# Tuning a nanobody against a bacterial nucleotidyltransferase domain

The target is a nucleotidyltransferase domain-containing protein from a Nitrospirota bacterium.

Target sequence: MMIEVFSLATIRERFGTGTPRRQFLYERLHAVVTRLYETGKVRHIYLFGSFSTEAPMPNDVDLFVVMAADFRTTGLPDELLAVFIHDTCRIRYNADVFWVTESIGAEHIADALTVFSRDRQFRTQPIVEVIP

Starting nanobody, numbered sequentially along the chain: QVQLVESGGGLVQSGDSLRLSCTASGRTRFVLKMGWYRQAPGKRRELVADIFRSGSTNYADSVKGRFTISRDNTKDTVYLQMNSLKPEDTAVYYCNAWDLYRQRDYWGKGTQVTVSS

Structure prediction before any mutation:
């Protein structure tokens, strides 16, 4: 599977303009990615779902995040911890963050990417990797 | 949540075949791996076989060539075809699922397989 790598600036240009809804979701994405990088433990951030397609009214931002093998949520400040708690992240950032550490193994990570490359009707959808 | 229900266990003779099934229900879209573990009396629970949503499989050495795992993602069901059963295969077989959404394993209640000589 070939996954293109886009900066946040490129993501804004391609997906975060055109409608107030997409502008709003980009600001949510930017906030989440900022918090993730503040941990110092990000290995990969993958954007998928309707926000990364031509859909006119995406509902939320969908991310799959791979953290370093030694990453732990214990001791994180509340603002950072919120990104890793599913319900809190959905409320605060309008984002579904699915995350693992590298310790789960490359085979599980590849399988997750295959799942995320399909929508609910099993049609292929794009995944992009996000960098600052 | 994910719930797992096994079926297909029973008492069979050495050399017989048996097919186990396990159906997942609930929030199953992000169940990436399903599989079977077994536990014989006095032993630790051990992996028998697992299968990724993509179709990739792993088998314990003790069952390679005799057991086949398969998965129907449209039914959220995993199957274990057990051929050439031996008394050593006697155990409770537990269905397992790894769910990315909750980042946790879920377990079935288990089904007894007894292989008599």
């Amino acid at each position: 599977m070939m996954i293109e790598v886009f900066s946040l600036a490129t993501i804004r240009e391609r997906f975060g303009t055109g409608t107030p809804r997409r502008q709003f979701l980009y600001e949510r994405l930017h906030a989440v990615v900022t918090r993730l990088y503040e941990t110092g433990k990000v290995r990969h951030i993958y954007l998928f779902g309707s926000f990364s397609t031509e859909a006119p009214m995406p509902n939320d931002v969908d991310l799959f995040v791979v953290m370093a093998a030694d990453f732990r949520t214990t001791g994180l400040p509340d603002e950072l911890l919120a990104v890793f708690i599913h319900d809190t992240c959905r409320i605060r950032y309008n984002a579904d963050v699915f995350w693992v550490t590298e310790s789960i193994g490359a085979e599980h990570i590849a399988d997750a990417l295959t799942v995320f490359s399909r929508d609910r009707q099993f049609r292929t959808q794009p995944i992009v990797e996000v960098i600052p | 949540q994910v719930q797992l229900v096994e079926s297909g266990g029973g008492l069979v003779q050495s050399g017989d075949s048996l097919r186990l099934s396990c159906t997942a229900s609930g929030r199953t879209r992000f169940v990436l791996k399903m599989g079977w573990y077994r536990q014989a009396p006095g032993k630790r629970r051990e992996l028998v076989a697992d299968i990724f949503r993509s179709g990739s499989t792993n088998y314990a050495d003790s069952v390679k060539g005799r057991f086949t795992i398969s998965r129907d993602n449209t039914k959220d069901t995993v199957y274990l075809q057990m051929n050439s059963l031996k008394p050593e295969d006697t155990a409770v077989y537990y269905c397992n699922a790894w769910d990315l959404y909750r980042q946790r394993d879920y377990w079935g209640k288990g089904t007894q397989v007894t292989v008599s000589s």

All structures and binding outcomes here are computed predictions, not assay results.

## Step 1: F30L + L100M

Is the F30L + L100M variant predicted to bind more strongly? No, it appears comparable. In CDR1, leucine 30 keeps phenylalanine's contacts with target F98 and F116 but loses V115. In CDR3, methionine 100 retains target F64, F98 and F116 and adds V100 and A112. Both swaps preserve hydrophobic character, which may be why this greasy patch tolerates them. The starting design remains the current lead.

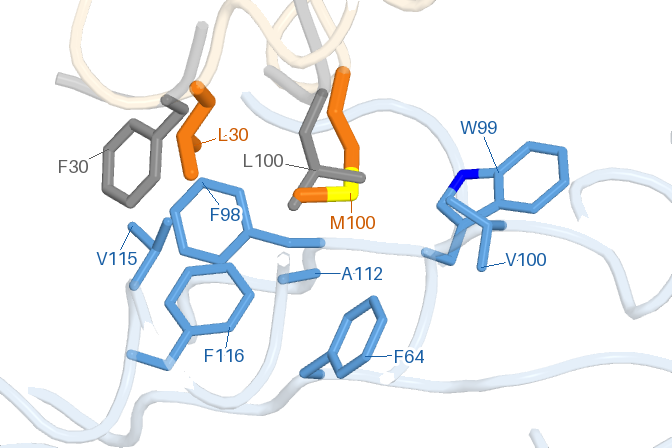
F30L + L100M near target F64, F98 and F116, with old side chains gray, new ones orange and target residues blue. The close-ups each come from a single predicted structure, whose polar contacts are dashed; the discussion ignores those that don't recur across predictions.

## Step 2: F30Y + L100Y + Y101D

Will F30Y + L100Y + Y101D let the binder engage more strongly? No, predicted binding is far weaker, and no reliable pose emerges. The swaps plausibly bring hydroxyls into the hydrophobic patch, while aspartate removes the CDR3 tyrosine that lies against target F98 and hydrogen-bonds to H86.

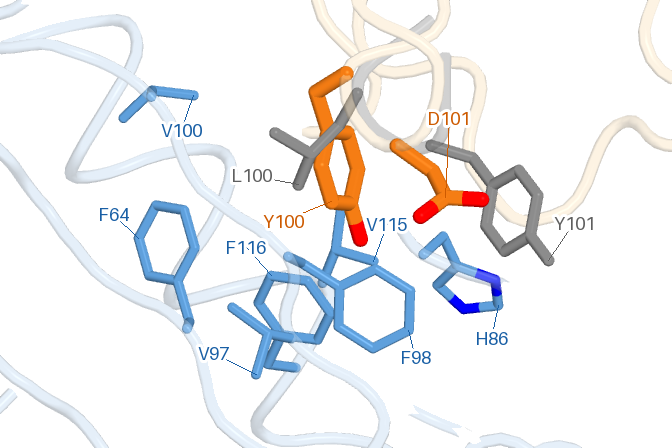
L100Y + Y101D near target F64, H86 and F98.

## Step 3: R29G + F30I + L100F

What does R29G + F30I + L100F do to binding? It is predicted to impair it, leaving the binder's placement uncertain. Glycine gives up arginine's hydrogen bond to the target R118 backbone and may loosen CDR1. The other two side chains stay hydrophobic but might fit poorly around target F98.

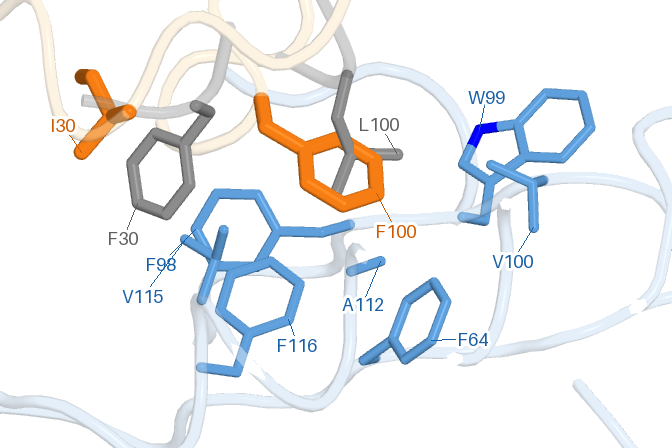
F30I + L100F near target F98, V115 and F116.

## Step 4: F52E + S54R + Q103I

Is F52E + S54R + Q103I predicted to bind more strongly? No, it appears weaker. Its contacts are unresolved, but in CDR2 glutamate replaces a ring beside acidic target E107 and D111, inviting repulsion. The side chains that hydrogen-bond to target D111 and the W99 backbone are also replaced.

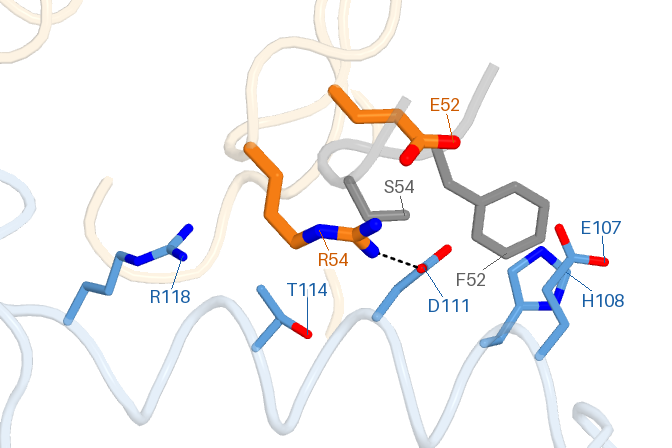
F52E + S54R near target E107, H108 and D111.

## Step 5: R29M + L100Y + Q103R

Will R29M + L100Y + Q103R tighten the binder's hold? No, the expected hold is weaker, with no dependable geometry. Hydrogen bonds to the target backbone at R118 and W99 are at risk, and tyrosine may be too bulky or polar for leucine's spot.

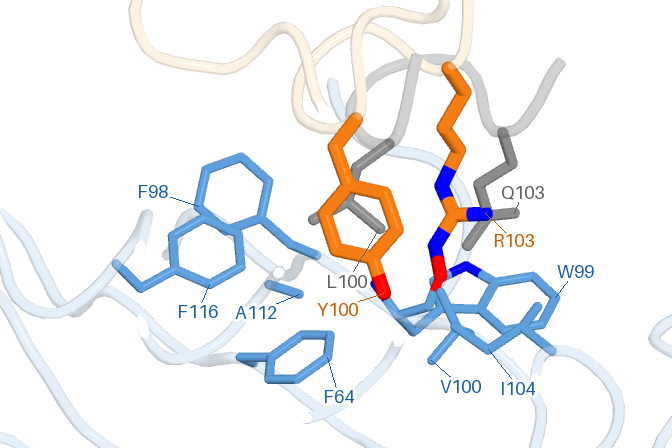
L100Y + Q103R near target F64, F98 and W99.

## Step 6: R29Y + R53Y

How does R29Y + R53Y affect binding? It enhances predicted binding and becomes the current lead. Tyrosine 29 keeps the bond to the target R118 backbone, gains contact with V115 and F116, and removes a positive charge near target R120. In CDR2, tyrosine 53 preserves the backbone hydrogen bond to target D111 and covers T114 as well as V115. The binder's framework residue T74 also meets target F122. Broader packing may explain the gain, though neither swap is tested alone.

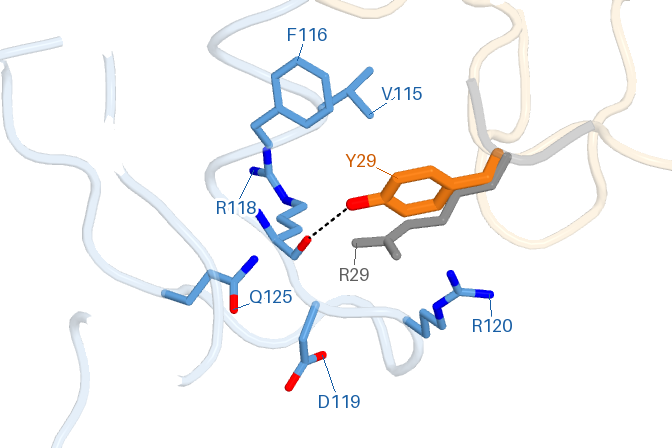
R29Y near target V115, F116, R118 and R120.

## Step 7: L32R + Y53R

Is L32R + Y53R predicted to bind more strongly? No, it appears far weaker, without a trustworthy pose. CDR1's L32 nestles against target D111, A112 and V115, a partly nonpolar spot probably too tight for arginine. Reverting position 53 also removes the ring touching target T114.

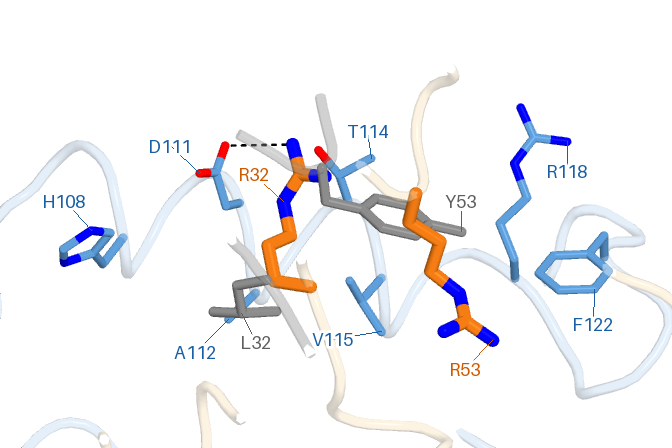
L32R + Y53R near target D111, A112, T114 and V115.

## Step 8: S54Y + Q103Y

Will S54Y + Q103Y let the binder engage more strongly? No, modelled engagement is far weaker. In the current lead, S54 hydrogen-bonds to target D111 and binder Q103 to the target W99 backbone. Large rings probably cannot reproduce that geometry, although their placement is unknown.

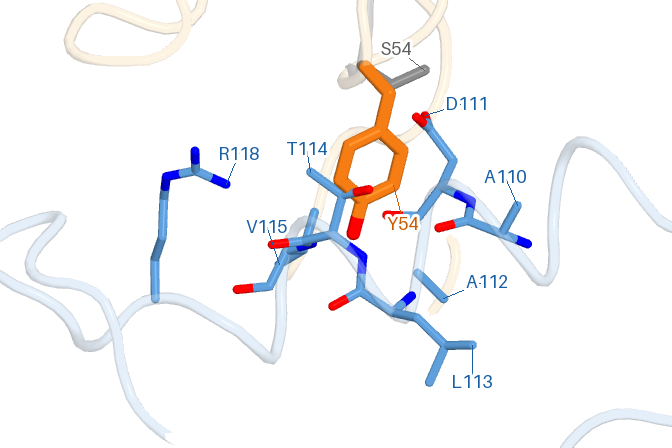
S54Y laid onto the current lead's pose, near target D111 and T114.

## Step 9: L32K + S56T

What does L32K + S56T do to binding? It is predicted to impair it severely, and no clear arrangement results. CDR2's S56 has no steady target partner, so suspicion falls on lysine, another long, charged side chain where leucine meets target A112 and V115.

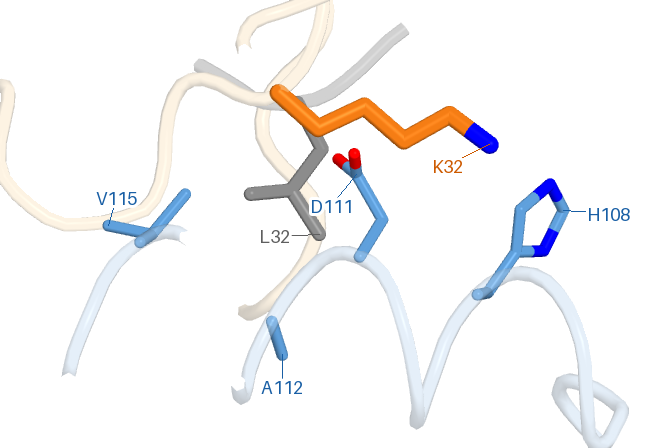
L32K near target D111, A112 and V115.

## Step 10: F52H + S54L + Y101L

Is F52H + S54L + Y101L expected to bind more strongly? No, it appears far weaker and cannot be placed reliably. Leucine 54 lacks a hydroxyl for target D111, histidine offers target E107 and H108 a smaller ring, and leucine 101 removes aromatic packing against target H86 and F98. Any of these could contribute.

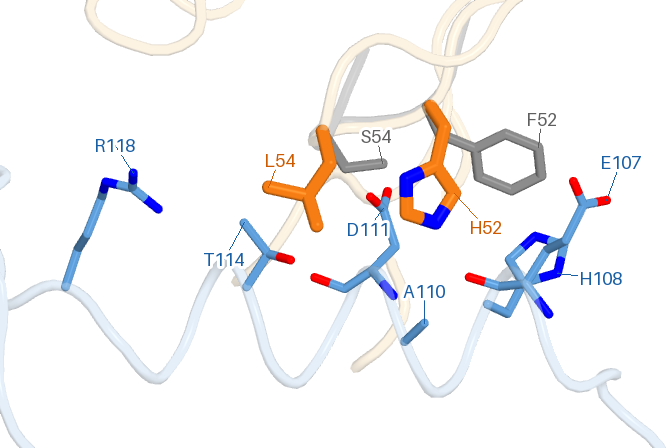
F52H + S54L laid onto the current lead's pose, near target E107, H108 and D111.

## Step 11: Y29R + Y101R

Will Y29R + Y101R strengthen engagement? Yes, predicted binding is stronger, and this becomes the current lead, carrying R53Y + Y101R relative to the start. The contacts do not explain why. Arginine 29 loses tyrosine's packing and hydrogen bond and again sits near positive target R120. Arginine 101 keeps target F98 but drops H86, while binder F30 regains target V115.

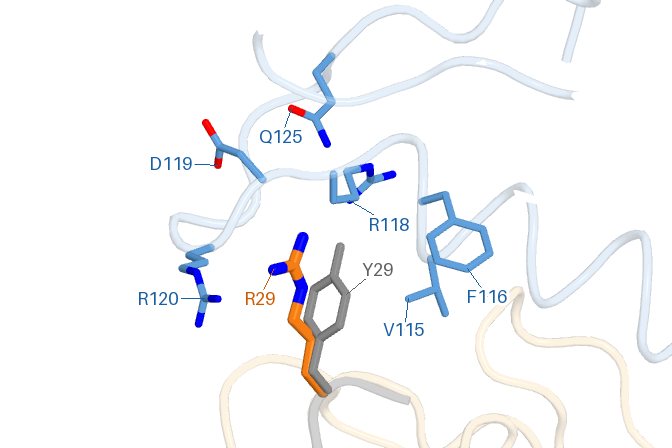
Y29R near target V115, F116, R118 and R120.

## Step 12: F30T + S54N + S56D

How does F30T + S54N + S56D change binding? It sharply impairs computed binding, leaving the interface undefined. Threonine likely covers less of target F98, V115 and F116 than phenylalanine does. Asparagine may disturb the bonds to target D111, and aspartate brings negative charge near target E107.

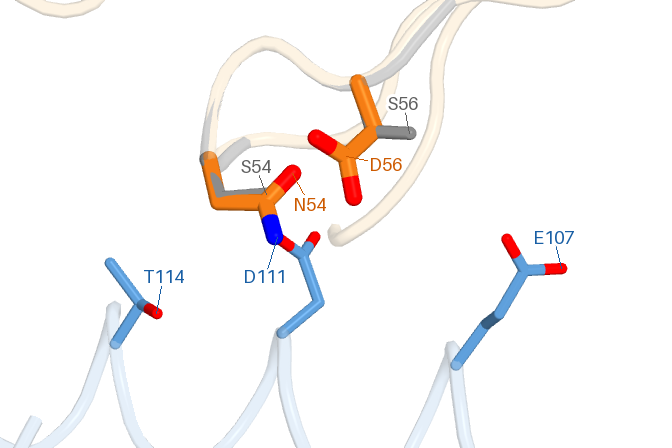
S54N + S56D laid onto the current lead's pose, near target E107, D111 and T114.

## Step 13: F52Y + S56P + L100Q

Is F52Y + S56P + L100Q predicted to bind more strongly? No, it appears far weaker. Polar glutamine replaces a leucine resting on target F116, proline may distort CDR2, and tyrosine adds a hydroxyl near target H108. With three swaps and no settled pose, the cause stays open.

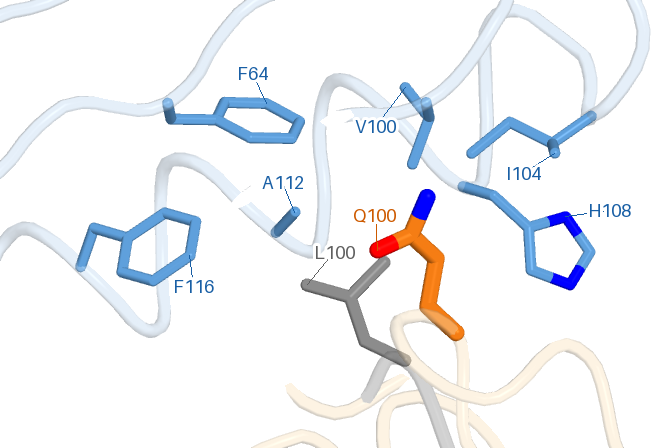
L100Q laid onto the current lead's pose, near target F64, A112 and F116.

## Step 14: L32Y + F52L + L100I

Will L32Y + F52L + L100I give a firmer grip? No, the predicted grip is far weaker and its geometry uncertain. Tyrosine may crowd target A112 and V115, leucine loses the flat ring against target H108, and isoleucine branches differently beside target F116.

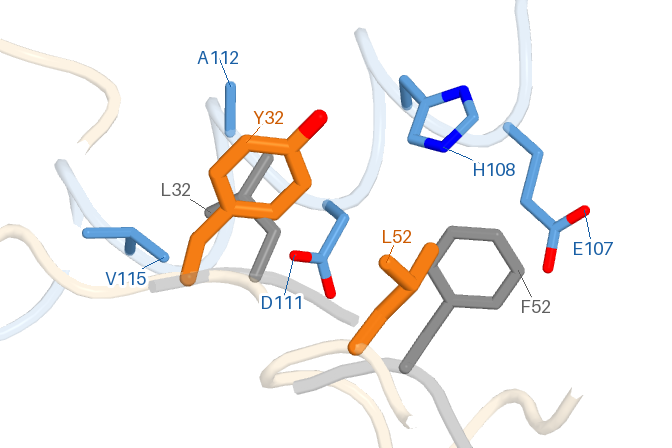
L32Y + F52L near target H108, D111, A112 and V115.

## Step 15: V31I + K33P + F52Y

What does V31I + K33P + F52Y do to binding? It enhances predicted binding, and all three swaps enter the current lead. Tyrosine 52 keeps the ring's contacts with target E107, H108 and D111 and adds a hydrogen bond to H108. In CDR1, proline 33 rests against that histidine, which lysine only grazes, and binder L32 now reaches it too. Isoleucine 31 just brushes target V115, where valine has no steady contact.

A closer fit around target H108 plausibly explains the shared gain. F52Y also appears in step 13, suggesting that its companions cause the loss there.

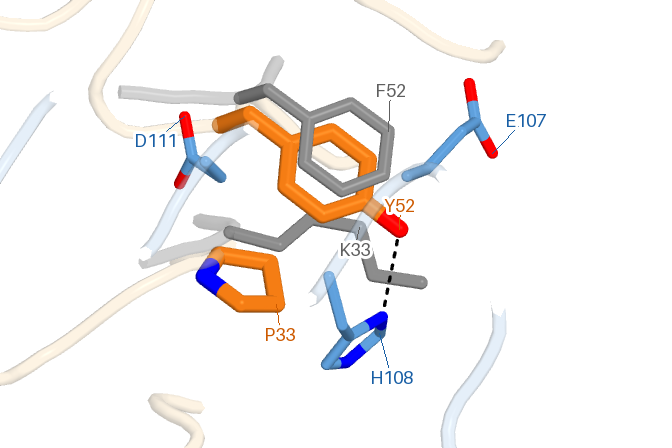
K33P + F52Y near target E107, H108 and D111.

## Step 16: P33I + S54H

Is P33I + S54H predicted to bind more strongly? No, it appears far weaker. Isoleucine, like proline, touches target H108, but binder L32 loses that contact. Histidine 54 keeps the backbone hydrogen bond to target D111 but loses serine's additional one. New contacts with target E107, including a hydrogen bond from binder S56, apparently do not compensate.

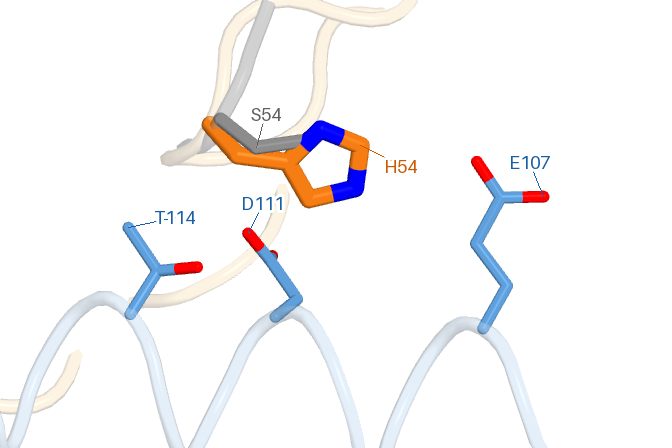
S54H near target E107, D111 and T114.

## What this target wants

The best design comes from step 15. It carries V31I + K33P + F52Y + R53Y + Y101R and is predicted to bind far more strongly than the start, with a confidently modelled interface.

Final sequence: QVQLVESGGGLVQSGDSLRLSCTASGRTRFILPMGWYRQAPGKRRELVADIYYSGSTNYADSVKGRFTISRDNTKDTVYLQMNSLKPEDTAVYYCNAWDLRRQRDYWGKGTQVTVSS

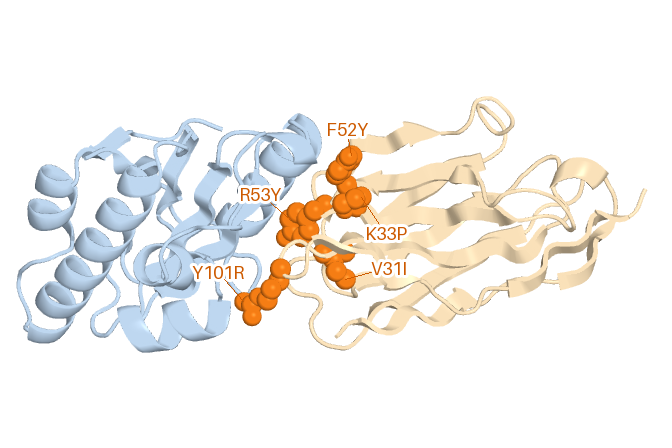
The final complex, with the target pale blue, the binder pale orange and side chains that differ from the start as orange spheres.

Along the target's helical stretch from E107 to F116, the predictions favor leucine at binder position 32, proline at 33, tyrosines at 52 and 53, and a small serine at 54 that hydrogen-bonds to target D111. Binder W98 adds packing against target I104 and H108.

Around target F98 and F116, they favor hydrophobic side chains at binder positions 30 and 100: phenylalanine and leucine, with leucine and methionine comparable in the starting design. Binder R101 lies against target H86 and F98, and binder Q103 bonds to the target W99 backbone.

The predictions disfavor charged or aromatic residues at binder position 32, larger ones at 54, and polar or aromatic ones at 100. Because every swap comes with others, these are patterns across variants rather than isolated effects.